Sequence variation in a minibinder designed against ZapB

The target was the cell division protein ZapB from Desulfovibrionaceae, or possibly one domain of it. The site lay along a largely helical surface on which hydrophobic side chains were interspersed with polar and charged ones. All structures and binding outcomes described here were computed, and no affinity was measured.

Target sequence: MATGNAVNDNGLEQELNLLKQQYERLREDKVRTEQNLDNIGRQLAELEEQAAQQYGTSDPEKLSQLLEEKRTENSRLVAEYRAHITSIVDGLQKLENGGGQ

Starting binder sequence: SRSRRRRRREARSAVSELRRRARAAAASDDDDGDRLARFYRILAGLAIEELIRMLLPEIREFR

Co-folded model of the target and the binder:
Amino acid sequence: MATGNAVNDNGLEQELNLLKQQYERLREDKVRTEQNLDNIGRQLAELEEQAAQQYGTSDPEKLSQLLEEKRTENSRLVAEYRAHITSIVDGLQKLENGGGQ
Amino acid sequence: SRSRRRRRREARSAVSELRRRARAAAASDDDDGDRLARFYRILAGLAIEELIRMLLPEIREFR
Repeated sequence: MATGNAVNDNGLEQELNLLKQQYERLREDKVRTEQNLDNIGRQLAELEEQAAQQYGTSDPEKLSQLLEEKRTENSRLVAEYRAHITSIVDGLQKLENGGGQ
Repeated sequence: SRSRRRRRREARSAVSELRRRARAAAASDDDDGDRLARFYRILAGLAIEELIRMLLPEIREFR
């Protein structure tokens, strides 16, 4: 008589413990998500202000275009420098060979 | 100069930090994290190009 009730009560207790564990995990996940969203929001606001001050825009697409323009110009300058170094090396080789006559 | 060397060191440190923050933001499992990661990567790229420009004047002093 009491055996059936004890088994049912024990099963309900186990189910309630599992639900409590799931609730605690969900609550922890919610808090972590809210903190993460707050942190992301602060960082985005800081980056937008920094980009506007330093580059004149906070638009990621315009910033990406600016980056590619700087890459292209720097590639040109590096190529110009490489050509200059090559000219110096070639000139030194001619002096060494010319000294031998 | 000390001022140029300090600026270069600070720029290198800024690149490292921006890249670290981009990786941390990309580890987030949402679209806002991806937007933030992209923003950090763009700014890291811009800082790298500024570093390259700083190095070019020092190289030109060689004659």

The 63-residue binder approached the site mainly through its second helix, which ran from I40 of the target at one end towards V78 at the other, with a following loop reaching the target's Y81. Each mutant was made from the working design, initially the starting sequence, and compared with it. Mutations always refer to the binder.

The first mutant combined S28V, in the first helix, with D32R, in the second. S28 had grazed N36 and I40 of the target, and D32 had grazed L37 and I40. Predicted binding was judged equivalent, and the mutant was not retained. The valine packed against the target's I40 and the arginine against L37, but these peripheral contacts brought no evident gain.

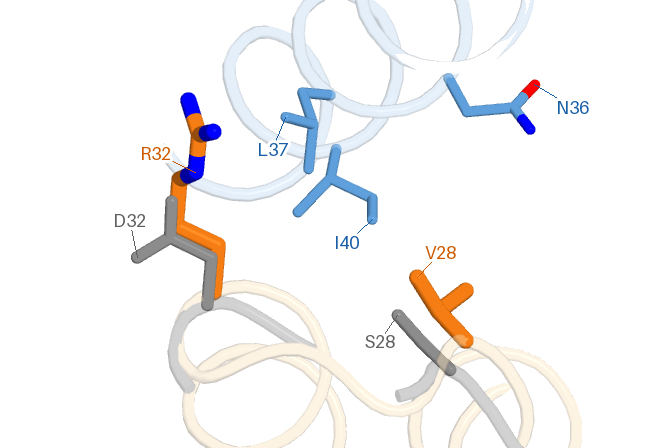
S28V and D32R near target N36, L37 and I40, with old side chains in gray, new ones in orange and target residues in blue. The close-ups each come from a single predicted structure, whose polar contacts are dashed; a bond that most other predictions lack is treated as absent in the text.

R38M, Y40E and L56V all lay in the second helix. R38 had formed a salt bridge with the target's E61, Y40 had hydrogen-bonded to its Q43 and rested on L47, and L56 had packed against its L77 and V78. For predicted binding, the combination was strongly detrimental. The pose shifted, and although M38 met the target's P60 and E40 still touched L47, the salt bridge and hydrogen bond were gone and the shorter V56 scarcely reached its partners. Any of these losses could have contributed.

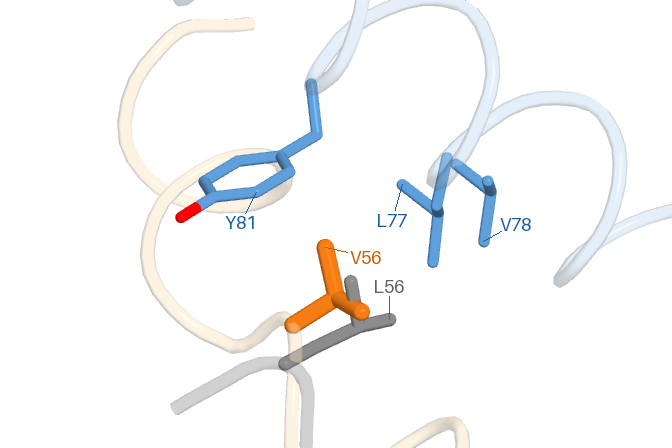
L56V beside target L77, V78 and Y81.

Y40E was next combined with E49Q and L56F. Besides the contacts of Y40 and L56, this involved those of E49, which packed against the target's K70 and R71, formed a salt bridge with R71 and hydrogen-bonded to N74. The mutations were predicted to make the design bind much worse. No reliable pose emerged. Glutamine keeps the shape of glutamate without its charge, so losing the salt bridge was one plausible cause among several.

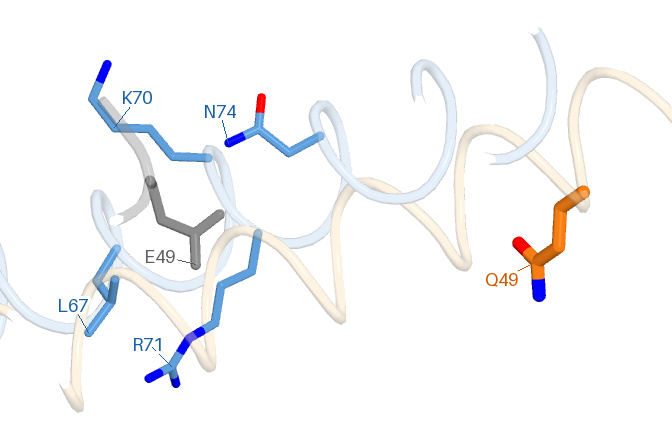
E49Q laid onto the working design's pose, near target L67, K70, R71 and N74.

Another mutant carried L36F, E49M and R53Q. L36 had lain against I40, Q43 and L44 of the target, E49 against K70, R71 and N74, and R53 against L77. In the model it looked like a far poorer binder than the working design. It could not be placed with confidence, so the damage could not be localised, although methionine would be unable to pair with the charge of the target's R71.

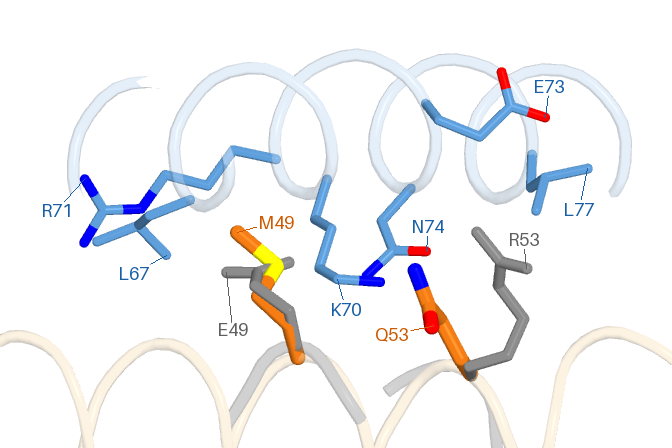
E49M and R53Q laid onto the working design's pose, near target K70, R71, N74 and L77.

L36S, F39L and R53P revisited L36 and R53 and also replaced F39, which had packed against the target's L47, E48, A51 and L63. Predicted affinity probably stayed level, and the working design was kept. S36 and P53 made only marginal contact, L39 packed on the target's L47 and P60, and the binder's Y40 lost its hydrogen bond. New packing by binder D32 and R35 on the target's L44, and by R38 on its P60, may have compensated.

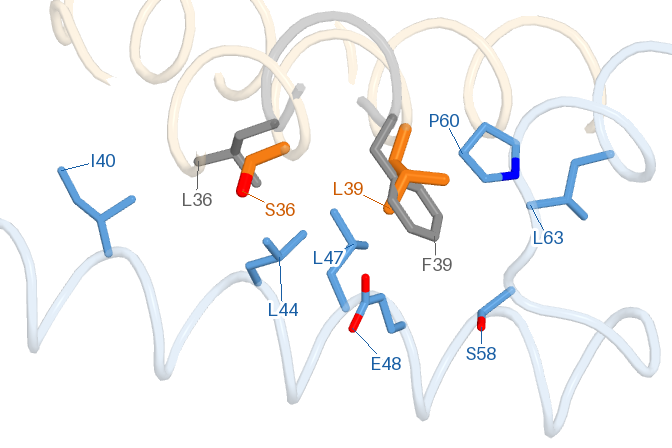
F39L and L36S among target I40, L44, L47, P60 and L63.

E49S and L56M altered the glutamate paired with the target's R71 and the leucine resting on its L77 and V78. When they were introduced, predicted binding was greatly weakened. No dependable pose was found. Serine is short and uncharged, which again pointed to position 49, but every substitution of L56 had also occurred in a much poorer mutant.

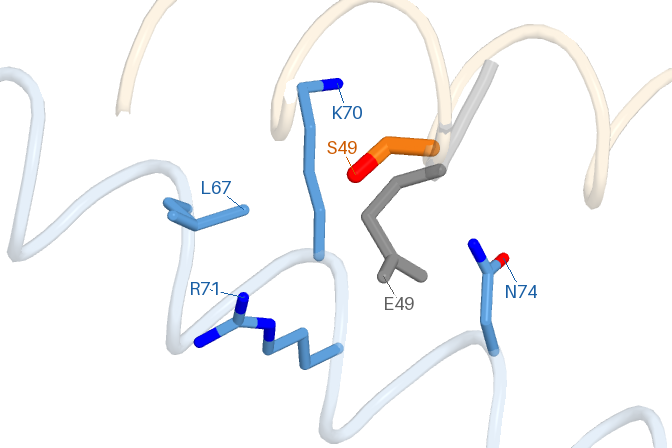
E49S laid onto the working design's pose, near target L67, K70, R71 and N74.

F39L was then paired with A47D. F39 had covered the patch around the target's L47 and L63, whereas A47 had no consistent contact. Computed binding was judged equivalent, and neither mutation was kept. L39 again met the target's L47 and P60, while D47 hydrogen-bonded to its Y55 and binder L43 packed on the same ring. An aromatic residue thus seemed dispensable at position 39.

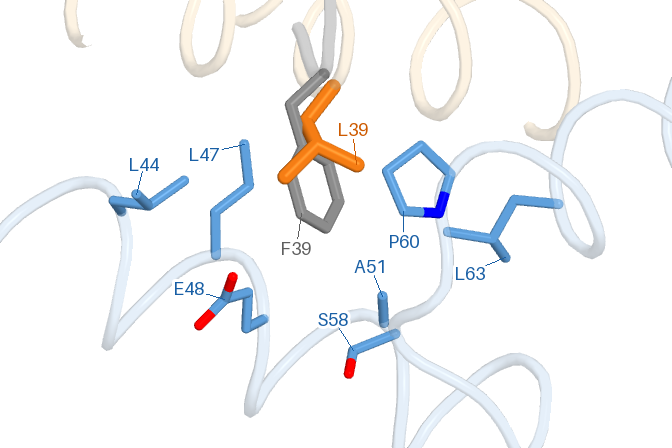
F39L near target L47, E48, A51, P60 and L63.

L46I was combined with the loop mutations I59A and R60V. L46 had sat among the target's Y55, L66, L67 and K70, while I59 had packed on its Y81 and R60 had brushed it. As far as predicted binding went, the set was neutral and was not adopted. I46 kept all its partners except L66, A59 still reached Y81, and V60 made no steady contact. Both packing positions apparently tolerated a different aliphatic shape.

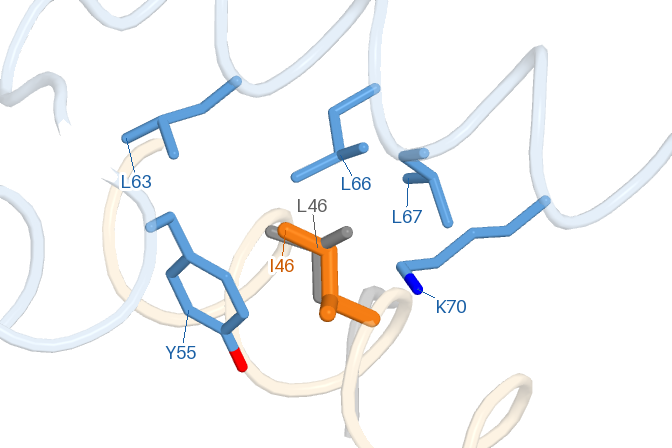
L46I among target Y55, L63, L66, L67 and K70.

E50R and R53K replaced a glutamate with no steady target contact and the arginine lying on the target's L77. They were predicted to make the design bind far worse. The model gave no trustworthy pose, and the original contacts did not explain the loss. Since position 53 had tolerated proline, the charge reversal at 50 was the likelier cause, perhaps through repulsion by the target's nearby K70.

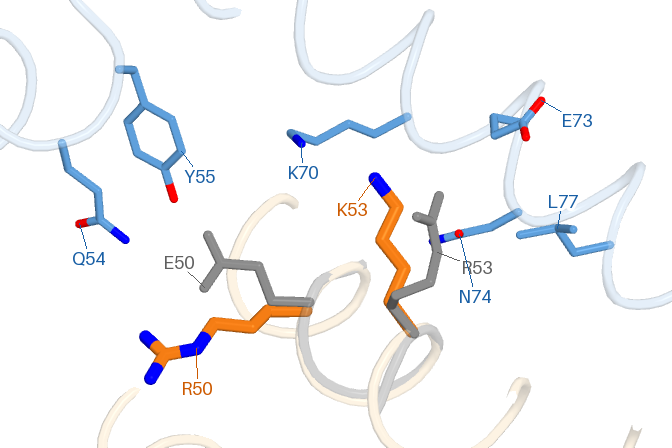
R53K and E50R laid onto the working design's pose, near target Y55, K70, E73 and L77.

L36I, F39Y and E50M changed the leucine beside the target's I40 and L44, the phenylalanine between its L47 and L63, and the same glutamate. This mutant looked like a much weaker binder in the prediction. Its placement was uncertain. A hydroxyl at 39 might fit poorly in a mostly hydrophobic patch, but β-branching at 36 or the loss of E50 could also have been responsible.

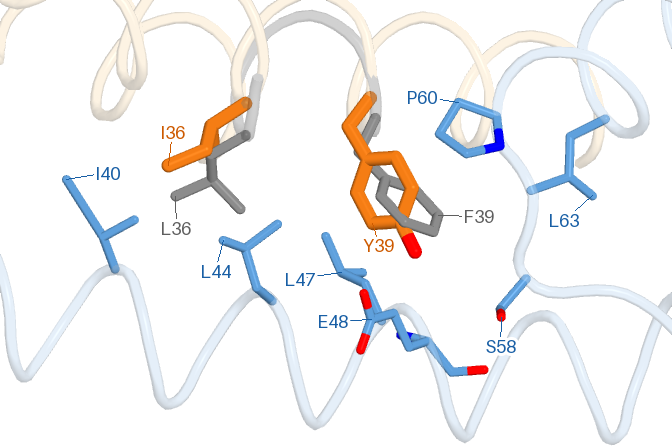
F39Y and L36I laid onto the working design's pose, near target I40, L44, L47 and L63.

D32R returned alongside R35Y and R60P. In the binder, D32 had grazed the target's L37 and I40, R35 had lacked a steady partner, and R60 had brushed the target's Y81. Predicted affinity probably rose, and this mutant became the working design. Y35 packed on the target's L44 and P60, and binder F39 also reached that proline. The new arginine lay on the target's L37, while the new proline only skimmed Y81. Since D32R had appeared in a neutral mutant, an aromatic ring spanning two nonpolar residues was the most plausible source of the gain, though it was not tested alone.

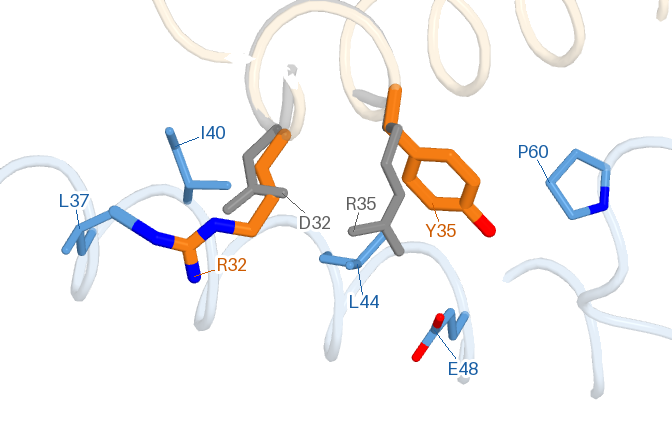
R35Y and D32R near target L37, I40, L44, E48 and P60.

E49M was then tried with the reversion P60R. E49 still held the target's R71 and N74, and the binder's proline lay only lightly against the target's Y81. With these mutations, modelled binding was severely weakened. The pose shifted and R60 made no steady contact. M49 kept the packing on the target's K70 and R71 and the backbone hydrogen bond to N74, but lost the salt bridge and the other hydrogen bond. Because arginine at 60 had been tolerated in the starting design, this was the clearest indication that the carboxylate mattered.

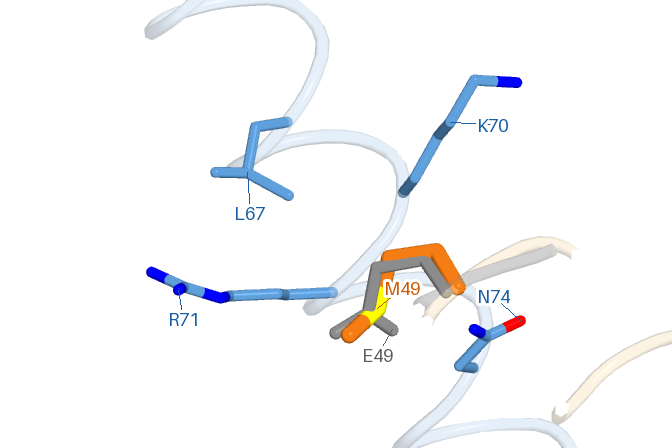
E49M beside target L67, K70, R71 and N74.

I42L and R53E replaced residues that had packed, respectively, on the target's P60, L63 and S64 and on its L77. Predicted binding was judged equivalent, so the working design stood. L42 kept the same partners, E53 formed a salt bridge with the target's K70, and binder E50 packed on its Y55, while binder F39 left the target's P60. Position 53 seemed able to trade packing for a charge pair.

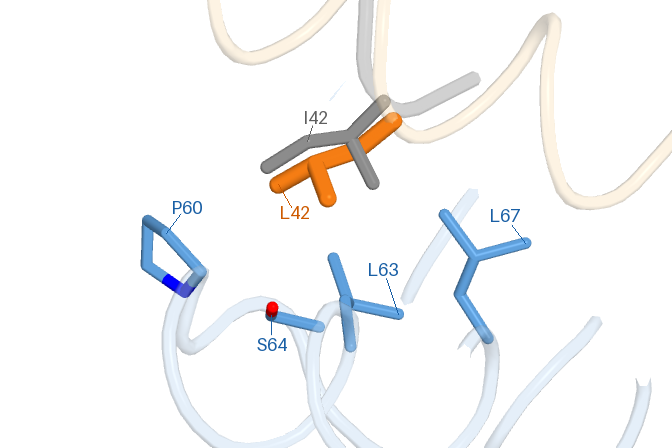
I42L beside target P60, L63, S64 and L67.

D30W and I59L both fell in loops, where D30 had grazed the target's L37 and I40 and I59 had rested on its Y81. For predicted binding, the pair was markedly detrimental. W30 packed on the target's T33, N36 and I40, and L59 stayed on Y81, so the contacts offered no clear explanation. With alanine already tolerated at 59, the bulky tryptophan was the more natural suspect.

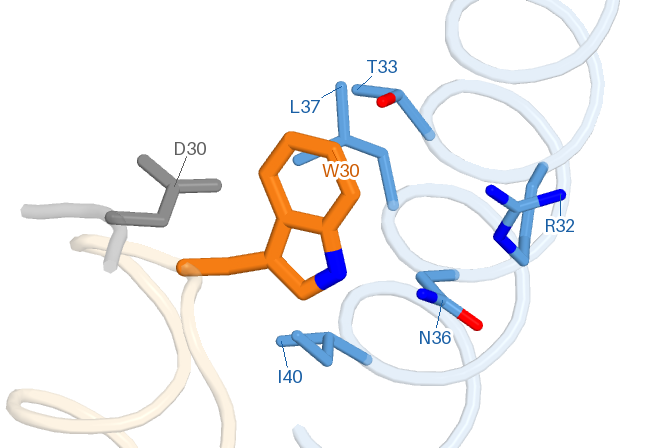
D30W near target R32, T33, N36, L37 and I40.

Y40S and L43E replaced the tyrosine that engaged the target's Q43 and L47 and the leucine now lying on its Y55. They were predicted to make the design bind much worse. No convincing pose remained. Serine would leave the target's L47 less covered and glutamate would bring charge into a hydrophobic stretch, either of which could explain the result.

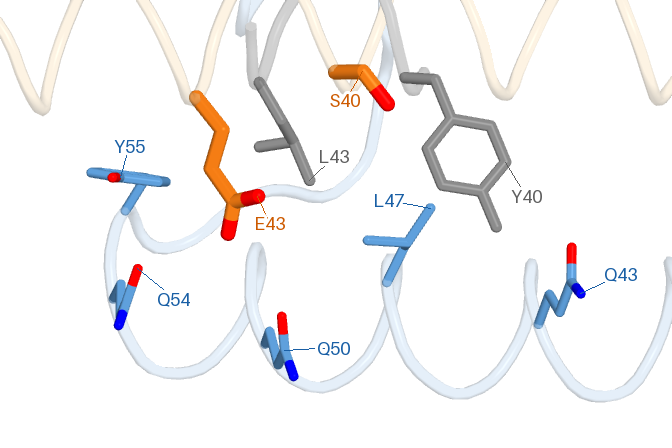
L43E and Y40S near target Q43, L47, Q50, Q54 and Y55.

The reversion R32D was combined with L36A and G45S. The arginine had packed on the target's L37, L36 on its I40, Q43 and L44, and G45 had just touched its L67. The mutant looked like a far worse binder in the calculation. Its pose was unresolved. Aspartate at 32 and a small residue at 36 had both been tolerated before, so crowding at 45 was a possibility, although the background had since changed.

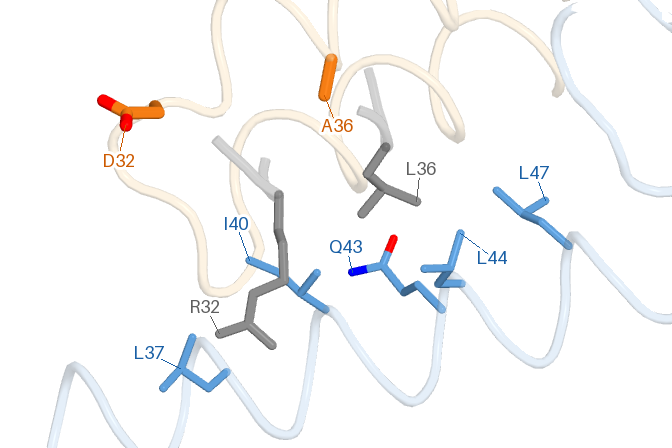
L36A and R32D laid onto the working design's pose, near target L37, I40, Q43, L44 and L47.

D30T was paired with F39L. D30 had lightly touched the target's L37 and I40, and F39 had packed on its L47, E48, A51, P60 and L63. Predicted affinity probably rose above that of the working design, and both mutations were kept. T30 remained marginal and L39 packed only on the target's P60, while binder R38 gained contact with that proline and binder L43 with the target's A51. The smaller leucine may have let its neighbours settle closer. However, F39L had appeared in neutral mutants before Y35 was present, and D30T could not be excluded as the cause.

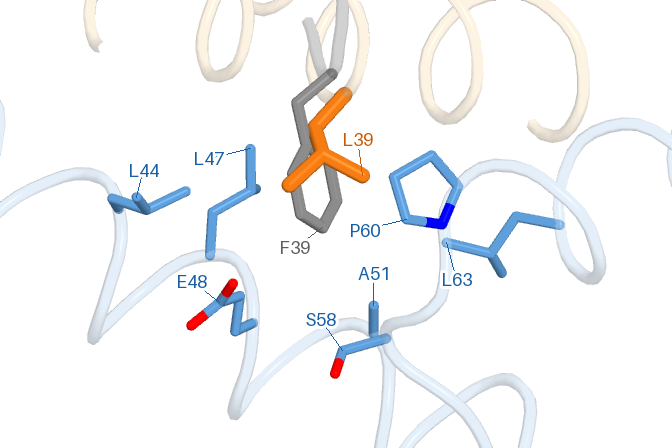
F39L near target L44, L47, A51, P60 and L63.

This mutant, carrying D30T, D32R, R35Y, F39L and R60P, was the best design overall. It was predicted to bind better than the starting design, and its interface was modelled with confidence.

Final binder sequence: SRSRRRRRREARSAVSELRRRARAAAASDTDRGDYLARLYRILAGLAIEELIRMLLPEIPEFR

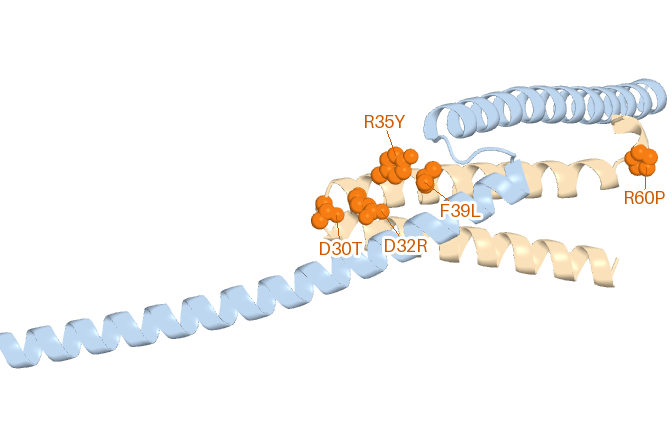
The final complex, with the target in pale blue, the binder in pale orange and side chains differing from the start as orange spheres.

Taken together, the predictions favored a hydrophobic helical face with a few polar anchors, although no mutation was tested alone. At one end, they favored tyrosine at binder position 35 over the target's L44 and P60, supported by leucines at 36 and 39 and by R38 paired with the target's E61. In the middle, they favored Y40 against the target's Q43 and L47, and aliphatic residues at 42, 43 and 46 against its L63, Y55 and L67. The best-supported requirement was glutamate at 49, facing the target's R71 and N74. Beyond it, L56 covered the target's L77 and the loop rested on its Y81, with more latitude at binder positions 53 and 59. The predictions argued against replacing binder Y40, E49, E50 or L56 and, more tentatively, against charge at 43, tryptophan at 30 or a side chain at 45.